# Designing a minibinder against a DinB-like protein

The target is a DinB-like domain-containing protein from unclassified Acidobacteriota.

Target sequence: MTLEIARGHLEATPSVLRALTTTLSAEVLSYREAPEHWTVFEVLCHLTDTEEHNWLPRLRVFFEADDDRRFRPMDRERGRQRYAEWSVDALLDAFAQRRAENLTALDDLRLTSADLERQAQHPQLGVVTAAQLLATWATHDHAHVAQISRVLVRCHGDAVGPWRAFFSLLRSDGTP

Starting binder: MLSESTRKTRAEAKDFLKRMLKSASKSNESNSPAVQDRIRRIMKAVDKATTEEDIYQLMLQLI

Modelled complex:
Amino acid sequence: MTLEIARGHLEATPSVLRALTTTLSAEVLSYREAPEHWTVFEVLCHLTDTEEHNWLPRLRVFFEADDDRRFRPMDRERGRQRYAEWSVDALLDAFAQRRAENLTALDDLRLTSADLERQAQHPQLGVVTAAQLLATWATHDHAHVAQISRVLVRCHGDAVGPWRAFFSLLRSDGTP
Amino acid sequence: MLSESTRKTRAEAKDFLKRMLKSASKSNESNSPAVQDRIRRIMKAVDKATTEEDIYQLMLQLI
């Protein structure tokens, strides 16, 4: 994945999230398919929190003078706690604004081909590159959009009647 | 009956969660007891999962 391709994906995500979630009822937004699985609202909280605290801070680690160049652990509970009383519209607005600011900051770094090869230490994954972080940032967006769509499929699963047979996401196991 | 692919995915997910649990126990920047309890709950959810898709969904929430 090139920087230009990743940037194009990152730029599109705010509009995709808004189109997918802006008409959802409070009941649908709070639907939980099983224990520990996130609701649509919780996914939006996570995306808004990681947009502030993860991607640009980690990208800057590749340029530190420190010998270690190590990513700090993420707080994965902060988004749900911080944004618990926010509206979906406020979350979507905050995400879009932070994404625009982050894309401006990314452009201002003037990343070269050599910069993309820079290395950092992930606490569980070991050595990673700046190119891999940028590709992961774009892929993370798509994965959470897919997660939202999965929750919506499962939320309405009883409504589809016999058409359930066509949806792998409505199956109770992995056997044919 | 779980597929071989699902059993392998479960084992890999649990191994990753064990490494996360070790990292959380050493961190000063997080609430280690609450973070550790969340990781343990996710491990139980992975053990109960019957499909690879359910396991990968839980793992996505750790990124």
């Amino acid at each position: 994945m090139t920087l230009e391709i990743a940037r194009g994906h990152l730029e599109a995500t705010p509009s995709v999230l808004r189109a997918l979630t802006t008409t959802l009822s409070a009941e649908v937004l709070s639907y939980r398919e099983a224990p520990e699985h996130w609701t649509v609202f919780e996914v939006l909280c996570h995306l808004t929190d990681t947009e502030e605290h993860n991607w640009l801070p980690r990208l800057r680690v590749f340029f530190e003078a420190d010998d270690d160049r190590r990513f700090r652990p993420m707080d994965r509970e902060r988004g749900r706690q911080r944004y618990a009383e926010w509206s979906v519209d406020a979350l979507l607005d905050a995400f879009a604004q932070r994404r625009a600011e982050n894309l401006t900051a990314l452009d201002d770094l003037r990343l070269t081909s050599a910069d993309l090869e820079r290395q950092a230490q992930h606490p569980q994954l070991g050595v990673v590159t700046a190119a891999q972080l940028l590709a992961t940032w774009a892929t993370h967006d798509h994965a959470h959009v897919a997660q939202i769509s999965r929750v919506l499929v499962r939320c309405h699963g009883d409504a589809v009647g016999p058409w359930r047979a066509f949806f792998s996401l409505l199956r109770s196991d992995g056997t044919p | 009956m779980l597929s071989e692919s699902t059993r392998k995915t479960r084992a890999e997910a649990k191994d990753f969660l064990k490494r996360m649990l070790k990292s959380a126990s050493k961190s000063n920047e997080s609430n280690s007891p609450a973070v550790q309890d969340r990781i343990r709950r996710i491990m139980k959810a992975v053990d109960k999962a019957t499909t690879e898709e359910d396991i990968y969904q839980l793992m996505l929430q750790l990124i």

Every structure and binding effect described here is a computational prediction, not a measurement.

## The contacts around target Glu36

The first variant changes Ser23 to Gly in the binder's helix 1 and Leu58 to Met in helix 3, and it is predicted to bind more loosely than the starting design. Ser23 grazes the target's Pro123 and Gln124, while glycine makes no lasting contact. Leu58 rests against target Glu36 and His37, but methionine keeps only His37. Reduced packing could explain the loss, as could glycine's tendency to destabilize helices.

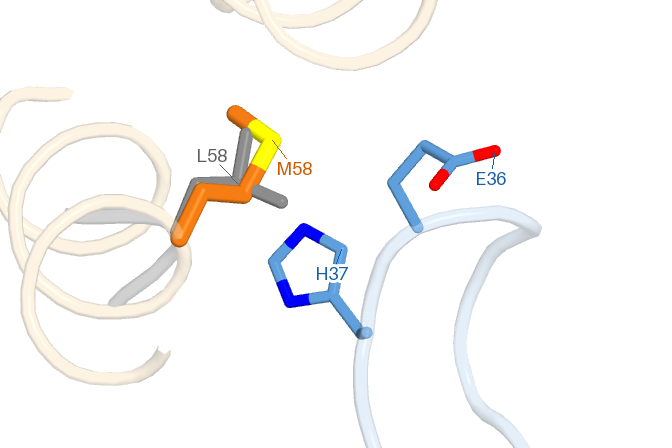
Leu58 to Met beside target Glu36 and His37, with the old side chain gray, the new one orange and target residues blue. In every panel, a dashed line is a polar contact in that particular model; a bond that most other predictions lack is treated as absent in the text.

Relative to the starting design, Arg41 to Glu in helix 2 with Ile63 to Tyr at the C-terminus weakens the predicted association. Arg41 normally forms a salt bridge with target Glu36, and Ile63 lies against target His140. The variant cannot be placed reliably, so its contacts are unknown, though repulsion between Glu41 and target Glu36 is plausible.

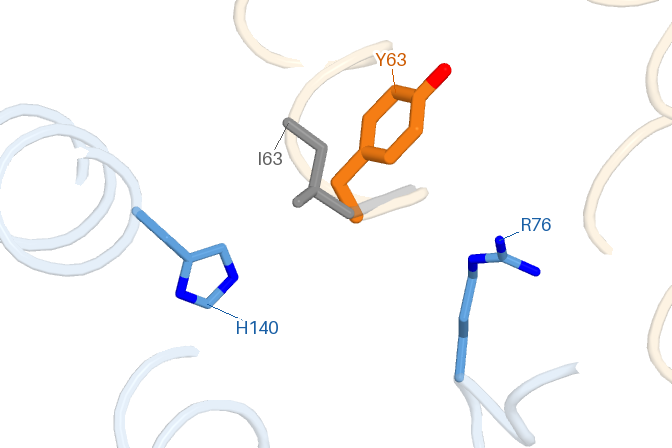
Ile63 to Tyr, with target Arg76 and His140.

## Charged patches and the binder's central loop

For Phe16 to Leu in helix 1, with Asp54 to Ser and Gln57 to Asp in helix 3, computed binding is about unchanged. Leu16 loses the phenylalanine's packing on target Gln124 and Leu125. Ser54 gives up salt bridges to target Arg150 and Arg154 and hydrogen-bonds to target Glu33. Asp57 takes over those bridges, so moving the negative charge along the helix may compensate. The starting design stays.

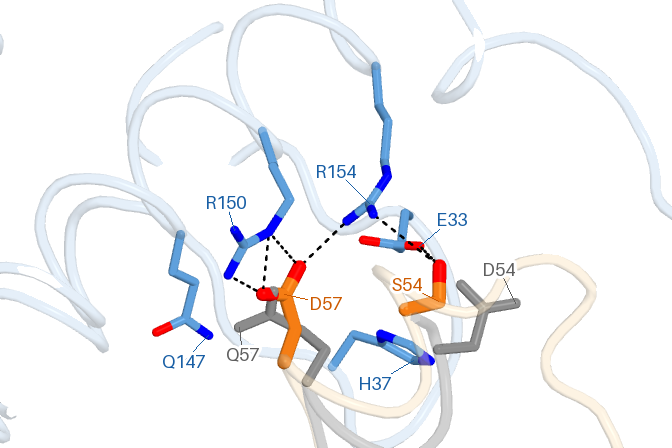
Gln57 to Asp and Asp54 to Ser, with target Glu33, His37, Gln147, Arg150 and Arg154.

The next variant carries Glu4 to Pro in helix 1, Glu29 to Asp in the following loop and Arg38 to Thr in helix 2, and is predicted to bind far more tightly. Position 4 has no steady contact before or after. Unlike Glu29, Asp29 engages the target, forming a salt bridge with Arg72 and packing on Pro73. Binder Ser30, Asn31 and Ala34 also join this target loop.

Thr38 trades the arginine's salt bridges with target Glu36 and Glu77 for a hydrogen bond to Glu77, and removes a positive charge near target Arg80. The newly anchored loop and relieved repulsion may both contribute. All three mutations are carried forward.

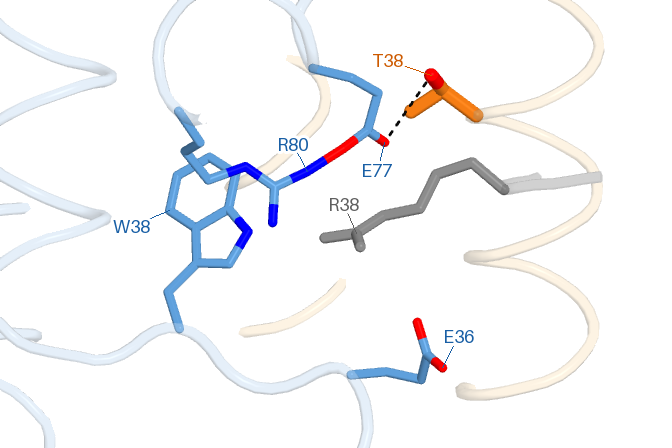
Arg38 to Thr, with target Glu36, Trp38, Glu77 and Arg80.

Ser27 to Asp in the loop, with Gln57 to Asn in helix 3, is expected to bind more tightly than the best design so far. Asp27 settles against target Pro73, which serine only brushes. Gln57 packs on target Gln147 and Arg150, whereas Asn57 hydrogen-bonds to target His37 and Gln147 and still packs on Arg150. The shorter amide seems better placed for these polar partners, though either mutation could drive the gain. Both are kept, and the following variants build on this design.

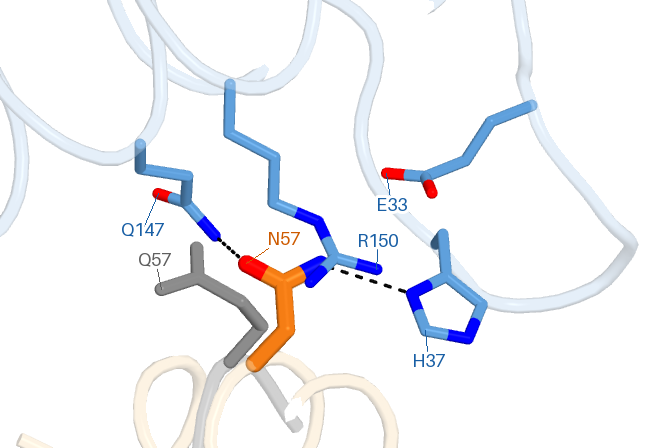
Gln57 to Asn, with target Glu33, His37, Gln147 and Arg150.

Relative to the best design so far, Val35 to Glu in helix 2 with Asp54 to Ser weakens predicted binding. Glu35 exchanges packing on target Pro73 for a salt bridge to target Arg76, and binder Asp27 and Asp29 lose their hold. Ser54 again gives up the bridges to target Arg150 and Arg154. This time there is no Asp57 to take over, which may explain the different outcome.

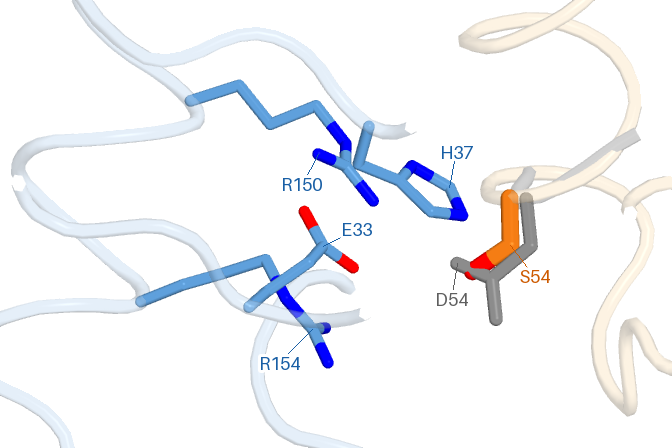
Asp54 to Ser, with target Glu33, His37, Arg150 and Arg154.

## Helix 3 and the C-terminus

Computed binding is weaker for Glu53 to Asp with Leu62 to Val, both in helix 3. Asp53 keeps the backbone hydrogen bond to target Arg150 and adds packing on target Leu169. Val62, like leucine, hardly meets target Arg76. However, binder Ile63 loses its backbone hydrogen bonds to target His46 and His140 and its packing on His140. Valine, which favors helices less than leucine, may disturb the chain's end.

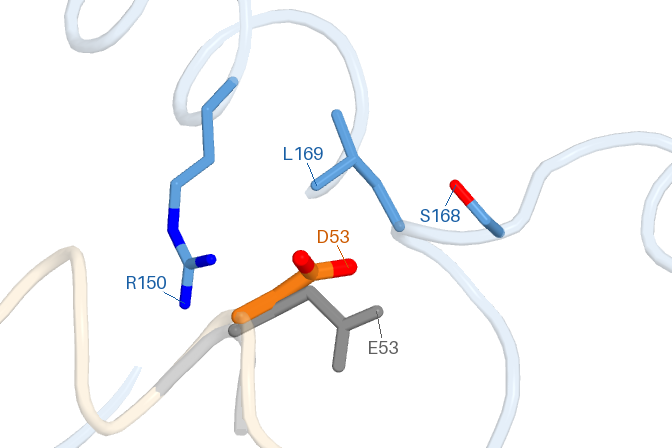
Glu53 to Asp, with target Arg150, Ser168 and Leu169.

Combining Leu60 to Ile, Leu62 to Gly and Ile63 to Leu gives a much looser binder in the prediction. Leu60 lies against the target's Ala143, His144 and Gln147, but isoleucine reaches only Ala143. Gly62 remains at the fringe of target Arg76. Leu63 keeps a backbone hydrogen bond to Arg76 but lets go of target His46 and His140. Side-chain shape, beyond hydrophobicity, appears to matter here, and glycine may also fray the helix.

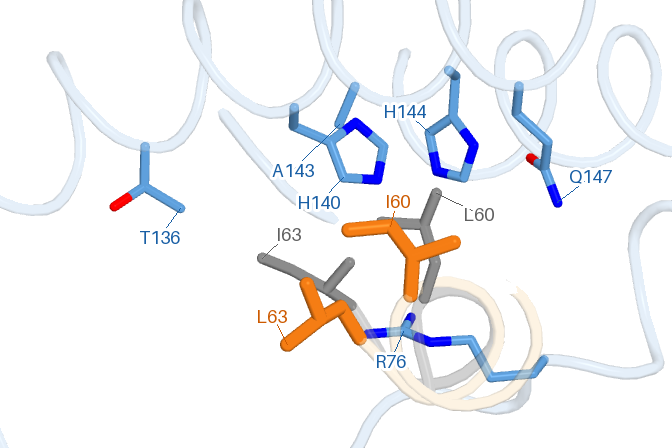
Ile63 to Leu and Leu60 to Ile, with target Arg76, Thr136, His140, Ala143, His144 and Gln147.

Leu58 to Tyr with Leu62 to Ala is predicted to bind far more loosely than the best design so far. Tyr58 preserves the packing on target Glu36 and His37 and adds a hydrogen bond to His37, but binder Asp54 and Asn57 stop packing on that histidine. The larger ring may displace its neighbors. Ala62 has as little target contact as leucine, so the contacts leave its role unexplained.

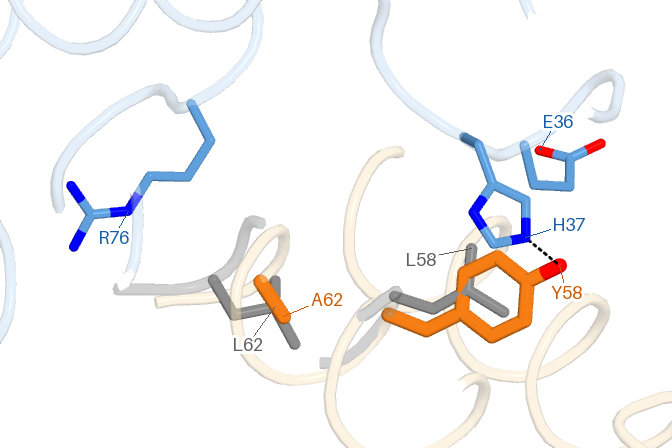
Leu58 to Tyr and Leu62 to Ala, with target Glu36, His37 and Arg76.

## Helix 1 and the ends of the chain

Met1 to Ser at the N-terminus, with Phe16 to Leu, leaves the predicted association essentially unaltered. Ser1 gains only a glancing contact with target Asp173, and Leu16 loses the packing on target Leu125. Both variants containing Leu16 are roughly neutral, suggesting that this aromatic contact contributes little. Neither mutation is kept.

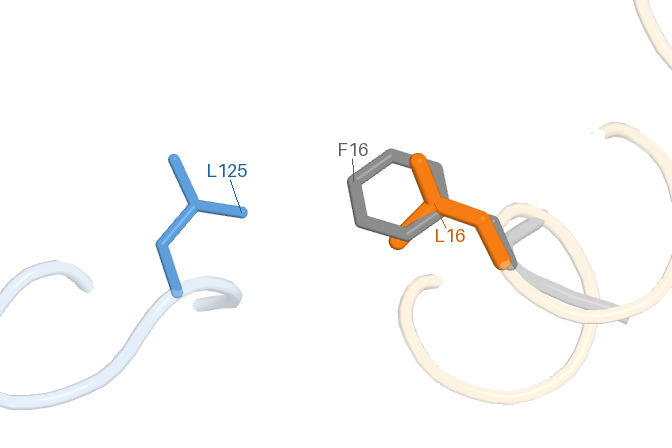
Phe16 to Leu, with target Leu125.

For Met20 to Ser in helix 1 with Ile63 to His, computed binding is weaker. Ser20 still touches target Gln124, as methionine does. His63 keeps the backbone hydrogen bond to target His140 but loses the packing there and the bonds to target His46 and Arg76. A polar ring may seat the C-terminus less well than isoleucine, although the smaller residue 20 could also contribute to the predicted loss.

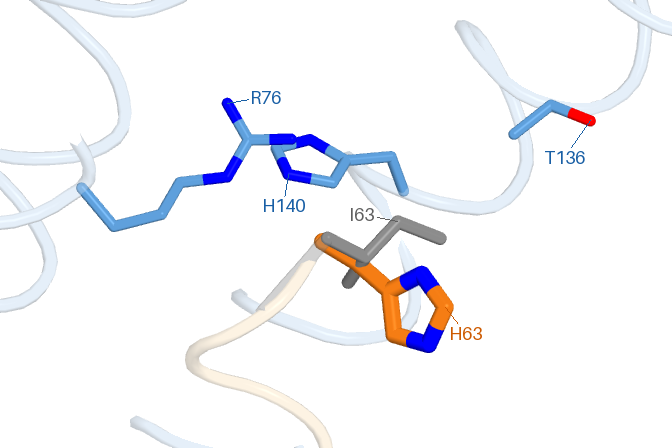
Ile63 to His, with target Arg76, Thr136 and His140.

## The loops and their neighboring helices

Here Thr50 to Val, in the loop before helix 3, joins Glu53 to Ala and Leu62 to Phe, and the variant is predicted to bind much more loosely. Position 50 still only skims target Asp173, and Ala53 retains the backbone hydrogen bond to target Arg150. Phe62 now packs on target Arg76, but the whole binder shifts, and its Asp27 and Asp29 leave target Pro73 and Arg72. Accommodating the ring may cost the loop its grip.

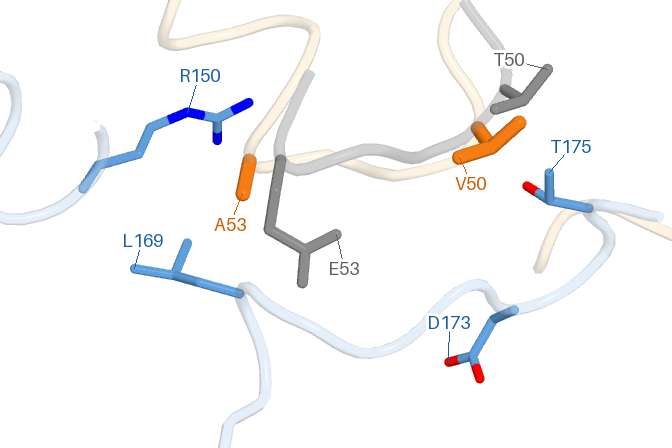
Glu53 to Ala and Thr50 to Val, with target Arg150, Leu169, Asp173 and Thr175.

Ser30 to Glu in the central loop, Asn31 to Ser at the start of helix 2 and Leu62 to Trp are together expected to loosen binding greatly. Ser30 hydrogen-bonds to target Arg72, and Asn31 to the backbone of target Pro73, but neither replacement holds any contact. Binder Asp29 and Val35 detach too, while Trp62 gains a backbone hydrogen bond to target Arg76. Opposite charge alone evidently does not secure Glu30 to Arg72, and losing this patch likely contributes to the decline.

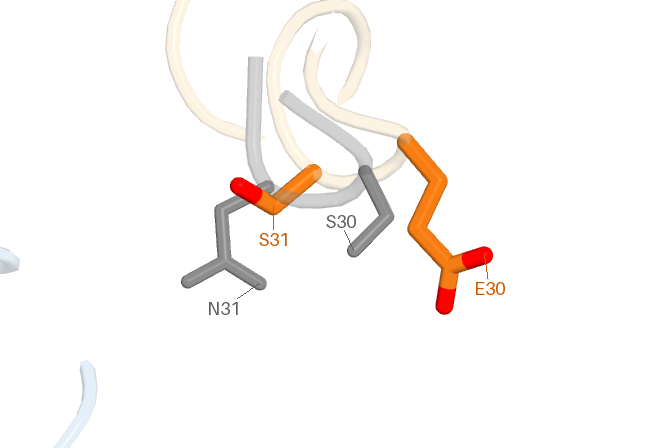
Asn31 to Ser and Ser30 to Glu, with the old binder overlaid on the new pose and no target residue near enough to draw.

Relative to the best design so far, Leu2 to Ile near the N-terminus, Thr38 to Ser and Glu53 to Arg weaken the modelled association. Ile2 loses a faint contact with target Asp173. Ser38 keeps the hydrogen bond to target Glu77 but, lacking threonine's methyl group, loses the packing. Arg53 adds hydrogen bonds to the backbone of target Ser168 and Arg171, yet brings positive charge near target Arg154. Repulsion and lost packing may outweigh the new bonds.

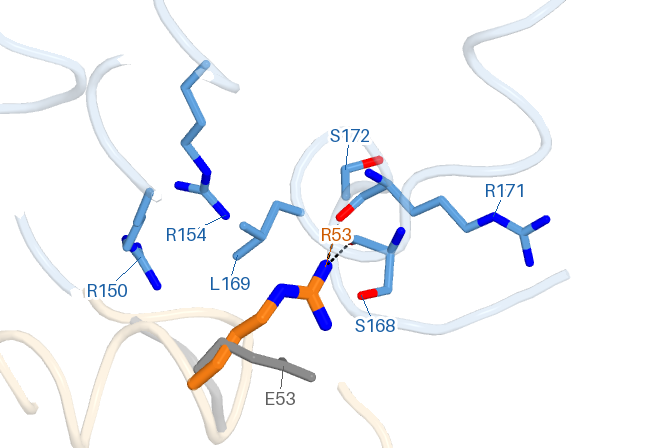
Glu53 to Arg, with target Arg150, Arg154, Ser168, Leu169, Arg171 and Ser172.

Computed binding is far weaker for Asn31 to Arg, Arg41 to Leu and Gln61 to Asn in helix 3. Arg31 abandons target Pro73 for a salt bridge to target Asp75, close to the target's like-charged Arg78. Leu41 still packs on target Glu36 but cannot bridge to it or Glu77. Asn61 swaps a hydrogen bond to target Trp38 for one to Gln147. Binder Asp27 and Ser30 also disengage, so the damage may be spread across the interface.

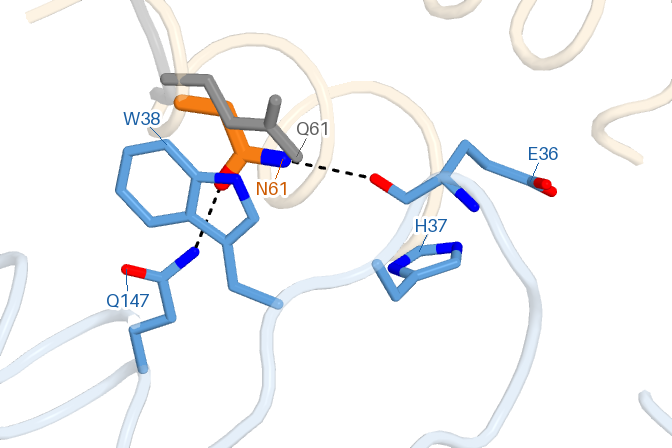
Gln61 to Asn, with target Glu36, His37, Trp38 and Gln147.

Pairing Asn31 to Ala with Leu58 to Tyr yields a binder predicted to be looser than the best design so far. Ala31 lacks the amide that bonds to target Pro73, and binder Ser30 loses its bond to target Arg72. Tyr58 again adds a hydrogen bond to target His37, with no overall gain. Every replacement of Asn31 accompanies a loosened loop, which suggests that asparagine helps organize it.

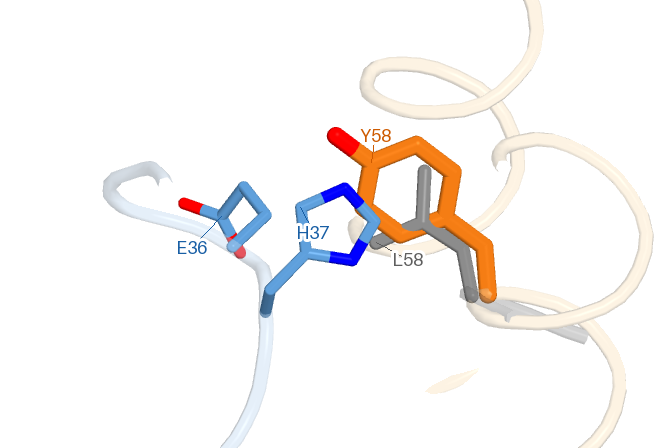
Leu58 to Tyr, with target Glu36 and His37.

## What the target asks of a binder

The best design overall carries Glu4 to Pro, Ser27 to Asp, Glu29 to Asp, Arg38 to Thr and Gln57 to Asn. It has a confidently modelled interface and is predicted to bind far more tightly than the starting design.

Final binder: MLSPSTRKTRAEAKDFLKRMLKSASKDNDSNSPAVQDTIRRIMKAVDKATTEEDIYNLMLQLI

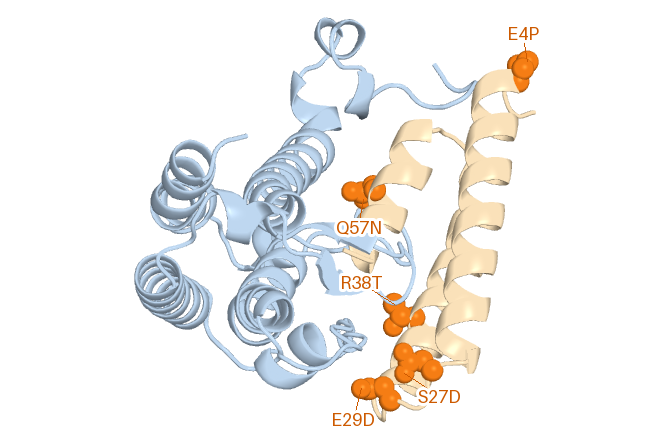
The final complex, with the target pale blue, the binder pale orange and side chains that differ from the start as orange spheres.

Since mutations are always combined, preferences at single positions are inferences. Against the target's Arg72 and Pro73, the predictions favor short polar binder residues (Asp27, Asp29, Ser30 and Asn31) with hydrophobic Val35 alongside. Facing target Glu36 and Glu77, they favor a small hydrogen-bonding Thr38 and a positive Arg41.

On helix 3, they favor a negative charge toward target Arg150 and Arg154, supplied by Asp54, and the amides Asn57 and Gln61 toward target His37, Gln147 and Trp38. Leu58, Leu60 and Ile63 provide closely fitted aliphatic packing on the target's histidines, while Phe16 seems less important.

The predictions disfavor positive charge at binder position 53, rings at 58 or 63, and replacing Leu62, even though it has little target contact. Above all, they discourage gaining a new contact at the expense of the binder's hold on target Arg72, Pro73 or His140.